# Designing a minibinder against an Rpn family nuclease

The target is an Rpn family recombination-promoting nuclease, or putative transposase, from Paenibacillaceae; the sequence may cover just one domain.

Target sequence: MGTETDEHHTIHYRHDTSYRFLLSSKKLFVELLRSFVQKEWVERIDETNVQEIPHSFVLQDFKRKEADLVYRVKVNGQDVVFYLLLEMQSKVDFLMPYRLLLYQVEIWRYLMKDQEKAKDKPKTFRLPPIVPIVLYNGKRRWTASRQFRQLLANETMFGSELLNFEYVLIDVARYTEEELL

Starting binder, 72 residues: QELLSDEELRQMVASGMDPDEASKLFQLIMRRRARNTSDPEEAQQFYEYGEDVTRRISRYVKEQERRRRRRR

Structure prediction before any mutation:
Amino acid sequence: MGTETDEHHTIHYRHDTSYRFLLSSKKLFVELLRSFVQKEWVERIDETNVQEIPHSFVLQDFKRKEADLVYRVKVNGQDVVFYLLLEMQSKVDFLMPYRLLLYQVEIWRYLMKDQEKAKDKPKTFRLPPIVPIVLYNGKRRWTASRQFRQLLANETMFGSELLNFEYVLIDVARYTEEELL
Amino acid sequence: QELLSDEELRQMVASGMDPDEASKLFQLIMRRRARNTSDPEEAQQFYEYGEDVTRRISRYVKEQERRRRRRR
Repeated sequence: MGTETDEHHTIHYRHDTSYRFLLSSKKLFVELLRSFVQKEWVERIDETNVQEIPHSFVLQDFKRKEADLVYRVKVNGQDVVFYLLLEMQSKVDFLMPYRLLLYQVEIWRYLMKDQEKAKDKPKTFRLPPIVPIVLYNGKRRWTASRQFRQLLANETMFGSELLNFEYVLIDVARYTEEELL
Repeated sequence: QELLSDEELRQMVASGMDPDEASKLFQLIMRRRARNTSDPEEAQQFYEYGEDVTRRISRYVKEQERRRRRRR
């Protein structure tokens, strides 16, 4: 009769679960934006118009199951989508810009499919902008590329014909104790 | 203007979140908001709120531990 269990002597918390729970608060999510997206328009977010998009629609083809939050937000009456990826206690993902591109395309695919089902379709459709954010709490310094074009071979030989975007990085482990407490 | 109600904080603790990591993230957000505001009274309110939530998380964790001991 073997009985053992490390669970009786060790409580293991899931860091991504904690951050996901906190940032499922729409008000706290808006405060996160105001803290790390330092633009005047962030103050004009309508907190009553924050809507989570179910991540199951944008992650059908990916292995991740609880690592992100997708918010549709009204800013001066315009839709802006924020994609927040929680990269907790993981190795630095050097293909992060590629992953973020895939997520943006999946979100746009979902939004375009939803638009086609609407009864009152607008005559001019425009894709909402998507702001990708990575919230990282690993031990190593985040050294992955911050721009998509930096993943492309010989990208400096080309100009604007190459796809590019930059994401917001929040590297929690690099803040001082004074900044956290 | 609460960003997290007492009920939400208690649910977070009951769900088994890591209280140290949750407090760190909440404090990070509050301290960055305080640094980004020019109004010293508003900055102080952010600092105090971060400390208040940290204390409440710690208190609710202790309450949950006492409940678990009584159930055994």

The target's site is mostly helical, running from Ser18 to Phe36 and taking in Val172 to Glu179, with loop residues such as Tyr13, His15 and Asn137 alongside. All structures and effects here are computed, and none has been confirmed by experiment.

Every swap is in the binder. Each variant is built on and compared with the reference, the best design so far.

## The loops and helix 2

What does Glu2 to Ile do in the opening loop?

Result: Computed binding stays about level. Both side chains only graze the target's Lys27, so neither contributes much to the interface.

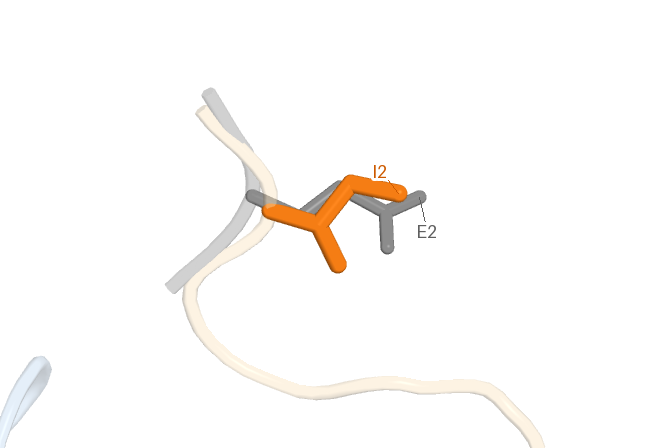
Glu2 to Ile, with no target residue near enough to draw; close-ups show old side chains in gray, new ones in orange and target residues in blue. Dashes in these pictures mark polar contacts in a single prediction; the description keeps to bonds found in a majority of the models.

What happens with Arg33 to Ile in helix 2?

Result: The swap is predicted to diminish binding. Arginine forms a salt bridge with the target's Glu31, despite lying against the like-charged Arg34. Isoleucine touches Glu31 but cannot pair with its charge, and the binder's Ile29 loses a backbone hydrogen bond to the target's Ser35. These polar losses probably explain the drop.

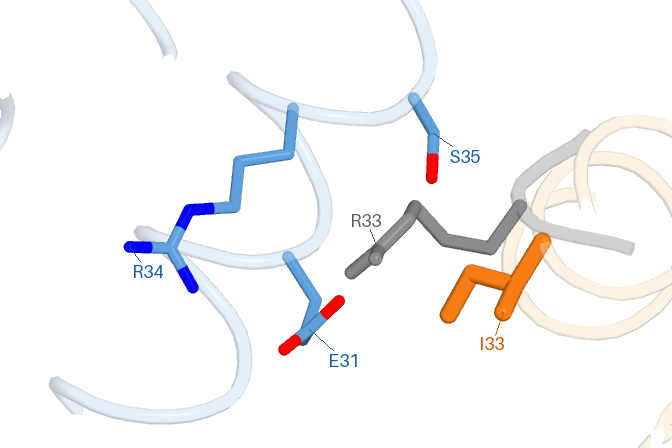
Arg33 to Ile, with the target's Glu31, Arg34 and Ser35.

How does Asp18 to Glu fare, in the loop before helix 2?

Result: Predicted binding hardly moves. Contact with the target's Tyr13 goes, but the hydrogen bond to its Ser18 remains, as suits a bond made through the backbone.

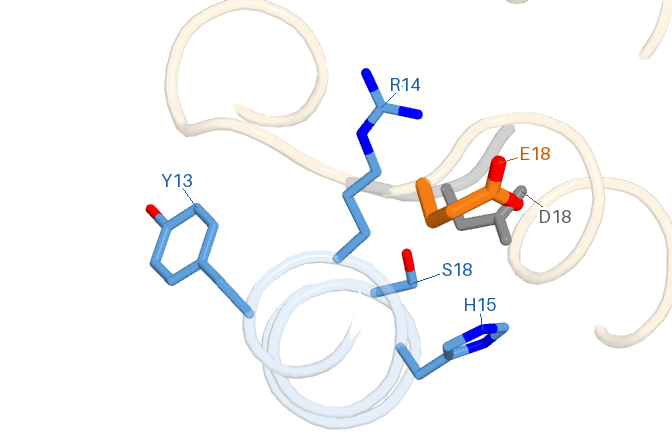
Asp18 to Glu, with the target's Tyr13, Arg14, His15 and Ser18.

What about Lys24 to Trp with Arg33 to Trp, both in helix 2?

Result: Computed binding goes down sharply, and the binder cannot be placed with confidence. Lys24 has no lasting target contact in the reference, while Arg33 supplies the salt bridge to the target's Glu31. Losing that bridge is a plausible cause, but the swaps cannot be judged separately.

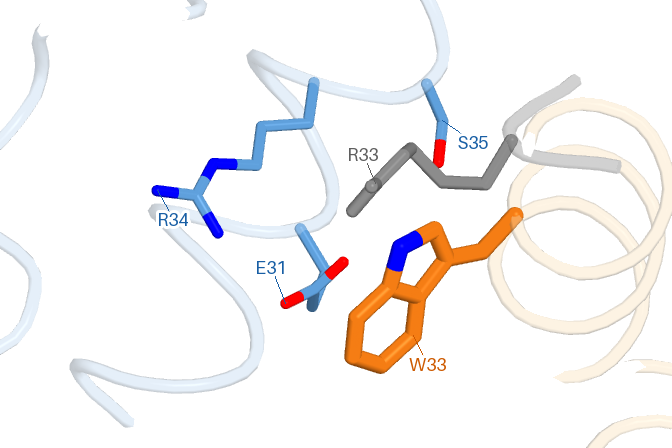
Arg33 to Trp, with the target's Glu31, Arg34 and Ser35.

What comes of Glu21 to Gln with Leu25 to Phe, early in helix 2?

Result: The pair leaves computed binding much as it is. Glutamate hydrogen-bonds to the target's Tyr19 and Asn137; glutamine bonds to His15 instead and rests against Tyr19. Phenylalanine keeps leucine's contacts with the target's Tyr19, Leu22 and Leu23 and also reaches Leu32, Leu135 and Val172. The ring seems to fit this hydrophobic patch, though the pair brings no net gain.

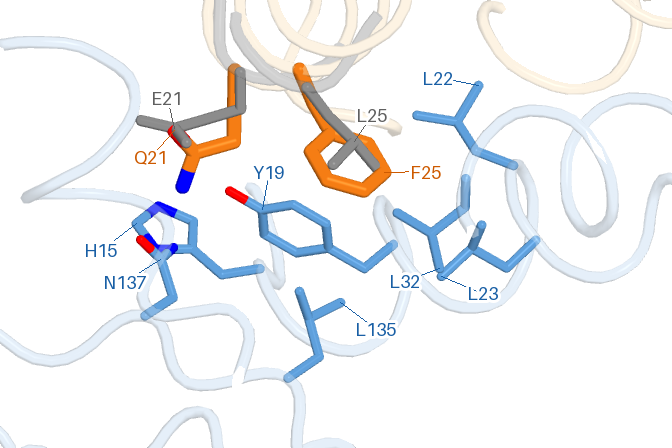
Leu25 to Phe and Glu21 to Gln, with target residues including His15, Tyr19, Leu32, Leu135 and Asn137.

How does helix 2 take Phe26 to Trp with Arg33 to Met?

Result: A large fall in binding is predicted, with no reliable placement of the binder. In the reference, Phe26 lies against the target's Leu28 and Arg33 pairs with its Glu31. Extra bulk, lost charge or both could be responsible.

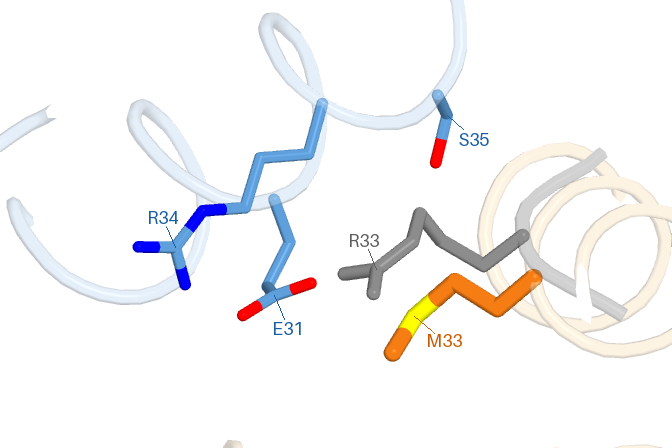
Arg33 to Met, with the target's Glu31, Arg34 and Ser35.

What does Arg35 to His do, late in helix 2?

Result: There is little change in computed binding. Arginine's salt bridge to the target's Glu179 disappears, and histidine finds no stable partner. This bridge appears dispensable.

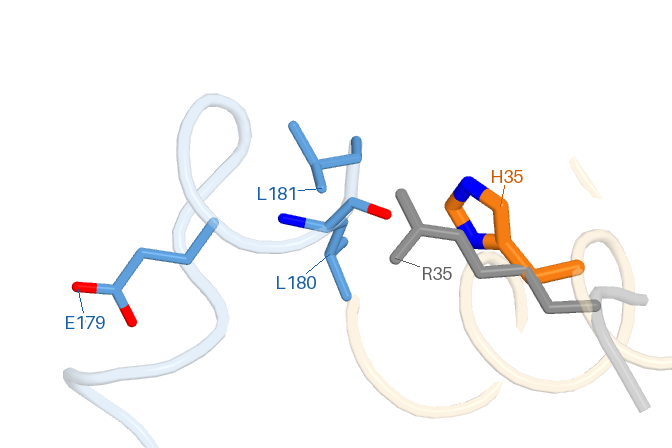
Arg35 to His, with the target's Glu179, Leu180 and Leu181.

## Helix 1, helix 3 and the polar contacts

What follows from Glu8 to Phe with Ser15 to Ala in helix 1?

Result: The pair is predicted to boost binding and becomes the reference. Glu8 has no persistent target contact, whereas phenylalanine settles against the target's Phe21, Leu22 and Ser25. Alanine gives up serine's contact with Phe21. The binder's Leu4 gains the target's Leu22 as Met12 loses it, and the binder's Met17 reaches the target's Thr17 and Phe21. Covering hydrophobic surface with the ring is a likely explanation, although neither swap is tested alone.

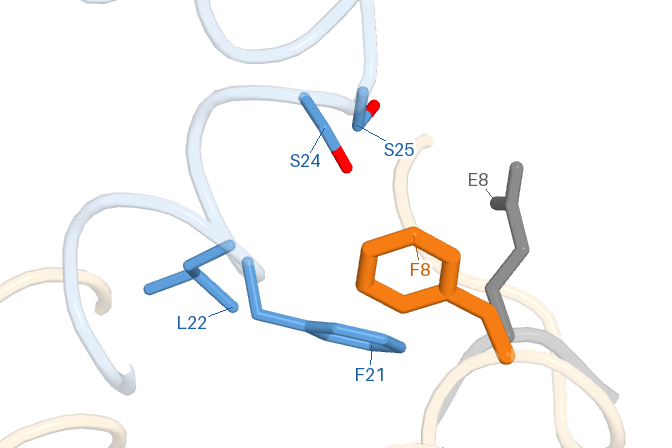
Glu8 to Phe, with the target's Phe21, Leu22, Ser24 and Ser25.

What is the effect of Gln64 to Tyr in helix 3?

Result: Computed binding holds steady. Neither residue engages the target consistently.

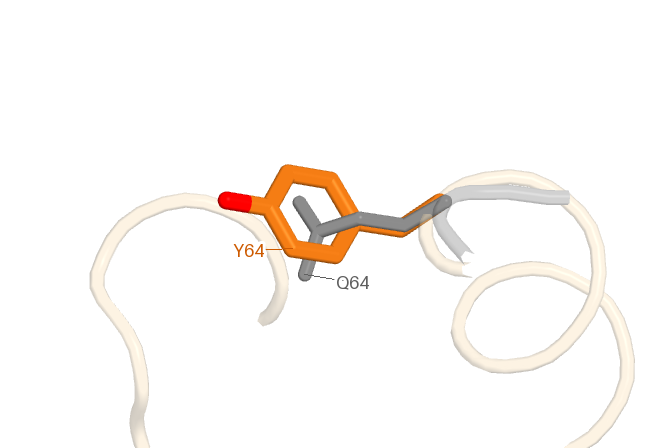
Gln64 to Tyr, with no target residue near enough to draw.

How do Phe8 to Leu and Arg33 to His fare together?

Result: Computed binding goes down a long way. Leucine keeps the target's Phe21 but loses its Leu22 and Ser25. Histidine hydrogen-bonds to the target's Glu31 but, being mostly neutral, makes no salt bridge. The backbone bond from the binder's Ile29 to the target's Ser35 also goes. Either swap could contribute.

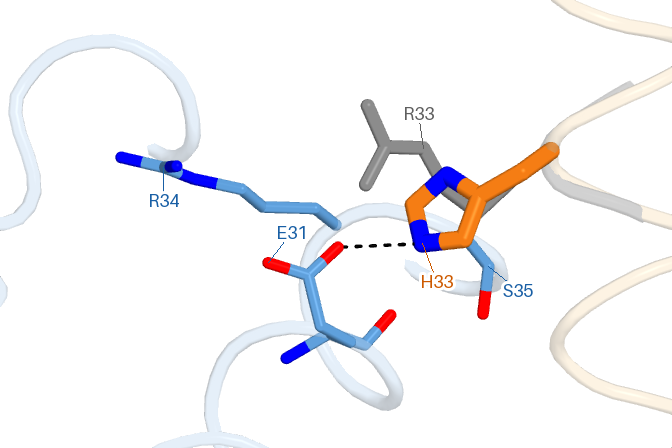
Arg33 to His, with the target's Glu31, Arg34 and Ser35.

What happens with Glu21 to Lys in helix 2?

Result: Reversing the charge makes little difference to predicted binding. Lysine lies along the target's Tyr19, giving up glutamate's hydrogen bonds to Tyr19 and Asn137 and its contact with His15. As with glutamine, those bonds seem optional.

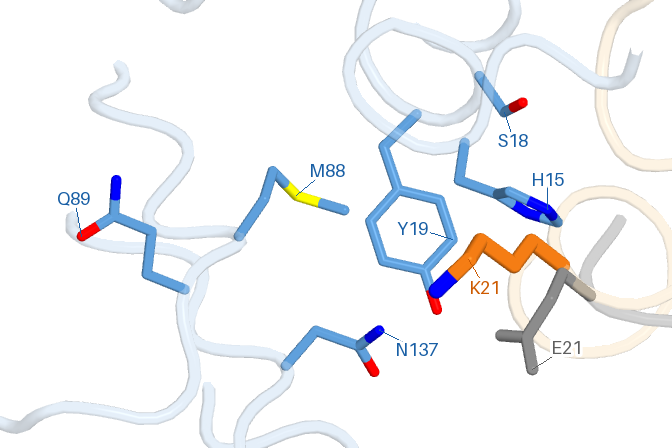
Glu21 to Lys, with target residues including His15, Tyr19 and Asn137.

What does Arg33 to Met do by itself?

Result: It is predicted to diminish binding greatly. Methionine touches the target's Glu31 without a salt bridge and loses Arg34 and Ser35. Backbone hydrogen bonds from the binder's Leu3 and Ile29, to the target's Ser25 and Ser35 respectively, also vanish. Every replacement tried here removes a full positive charge, suggesting that the bridge helps seat the binder.

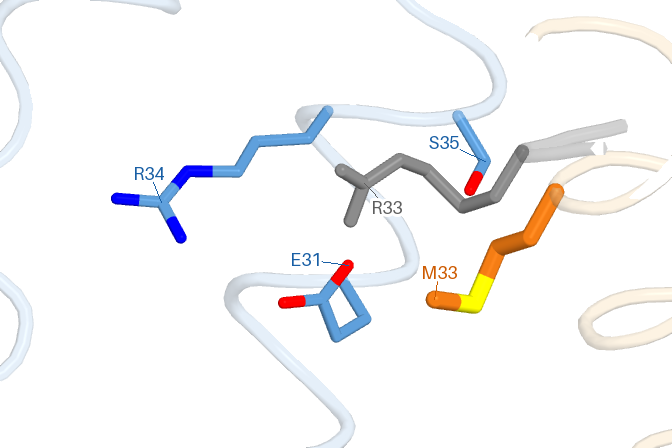
Arg33 to Met, with the target's Glu31, Arg34 and Ser35.

## The ends of helix 2 and their surroundings

What about Ala22 to Thr, early in helix 2?

Result: Computed binding goes up, and this variant becomes the reference. Alanine only brushes the target's Leu22, while threonine sits against its Ser18. The slightly larger side chain probably fills a small gap.

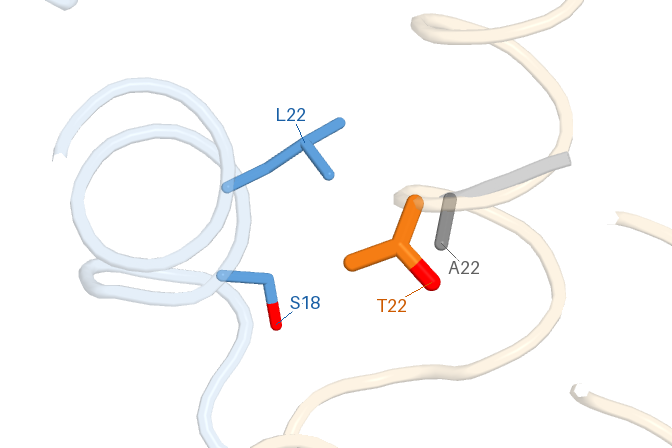
Ala22 to Thr, with the target's Ser18 and Leu22.

How does Arg35 to Lys fare?

Result: Predicted binding is essentially unchanged. In this reference, arginine merely skims the target's Glu178 and Glu179, and lysine likewise skims Glu179. The position again looks peripheral.

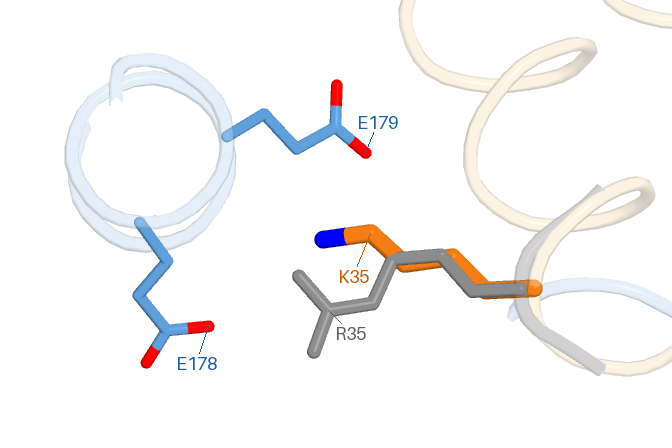
Arg35 to Lys, with the target's Glu178 and Glu179.

What comes of Asn36 to Gln in helix 2 with Ile57 to Leu in helix 3?

Result: Computed binding stays roughly the same. The longer glutamine turns a faint contact into hydrogen bonds with the backbone of the target's Arg34 and Ser35, while position 57 remains out of steady contact. The new bonds may simply replace bonds to water.

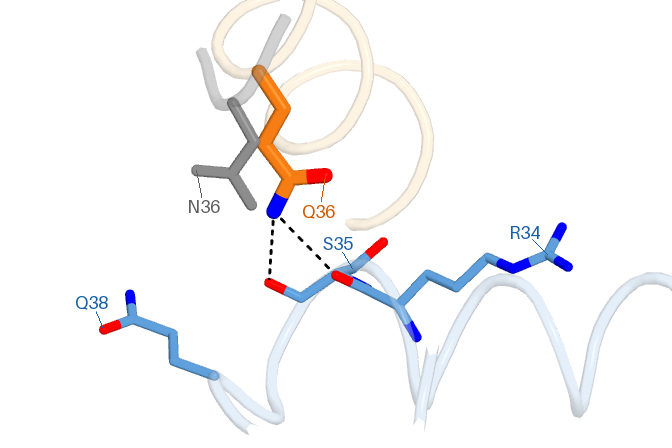
Asn36 to Gln, with the target's Arg34, Ser35 and Gln38.

What does Gly16 to Asp do in the loop before helix 2?

Result: No clear shift in binding is predicted. Both residues make only glancing contact with the target's Tyr13 and Arg14, and the added charge forms no salt bridge.

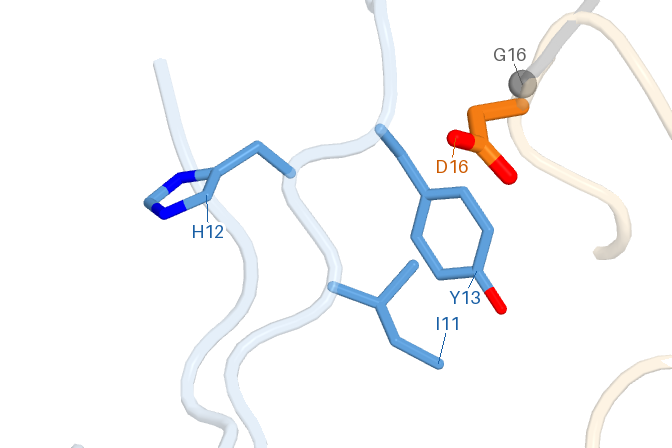
Gly16 to Asp, with the target's Ile11, His12 and Tyr13.

What happens with Thr22 to Tyr?

Result: Computed binding goes down steeply. Threonine's close contact with the target's Ser18 gives way to weak touches on Ser18, Tyr19 and Leu22. The binder's Asp18 and Pro19 lose the target's Tyr13, and its Met17 loses the target's Thr17. A space that suits threonine is probably too tight for a ring, which displaces the neighbouring loop.

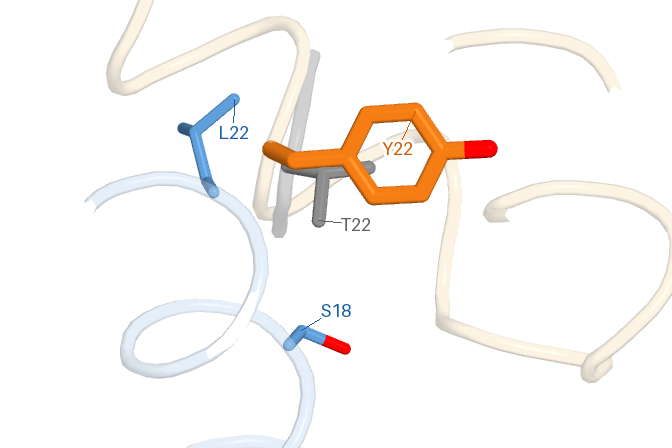
Thr22 to Tyr, with the target's Ser18 and Leu22.

How does helix 2 respond to Pro19 to Ile with Leu28 to Ala?

Result: The pair is predicted to diminish binding. Isoleucine loses proline's contact with the target's Tyr13. Leucine nestles among the target's Phe36, Val172 and Tyr175, a patch that the short alanine scarcely reaches. Both swaps remove nonpolar contact, and their shares of the loss are unknown.

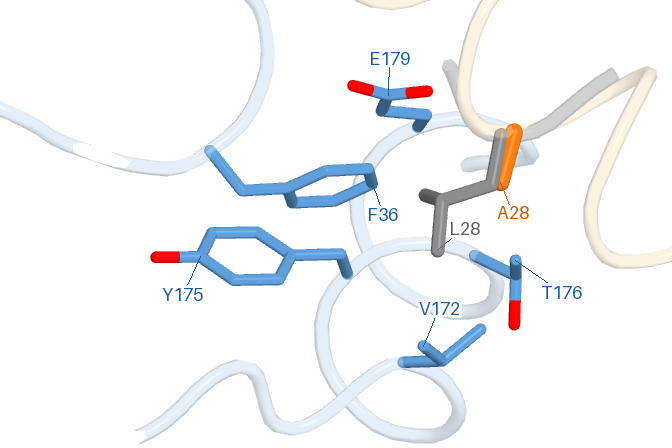
Leu28 to Ala, with the target's Phe36, Val172, Tyr175, Thr176 and Glu179.

## What the target wants from a binder

The best design carries Glu8 to Phe, Ser15 to Ala and Ala22 to Thr. Its interface is modelled with confidence, and its computed binding is far above that of the start.

Final sequence: QELLSDEFLRQMVAAGMDPDETSKLFQLIMRRRARNTSDPEEAQQFYEYGEDVTRRISRYVKEQERRRRRRR

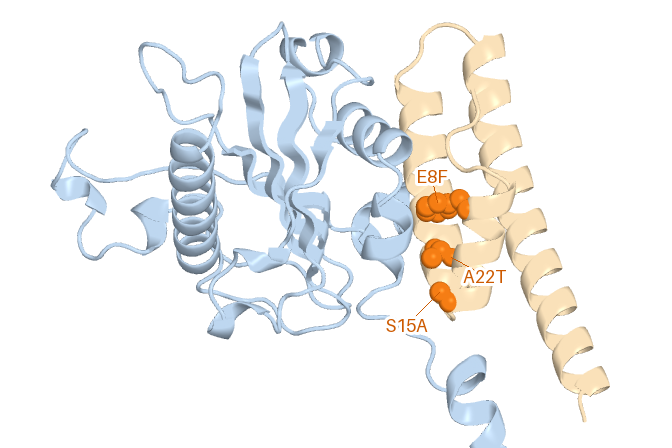
The whole final complex, with the target pale blue, the binder pale orange and side chains that differ from the start as orange spheres.

The predictions favor arginine at binder position 33, paired with the target's Glu31, and a compact residue such as threonine at position 22, against its Ser18. They also favor phenylalanine at position 8, introduced with Ala15, over the target's Phe21 and Leu22.

The binder's Leu25, Phe26, Leu28 and Ile29 form the hydrophobic centre of the modelled interface, and its Pro19 meets the target's Tyr13. These look worth keeping nonpolar, though none is tested alone. Binder positions 2, 16, 18, 21, 35, 36, 57 and 64 tolerate the swaps tried, so an extra polar contact need not help.

The predictions argue against uncharged replacements for the binder's Arg33, a bulky ring at position 22, and trimming Leu28 while replacing Pro19.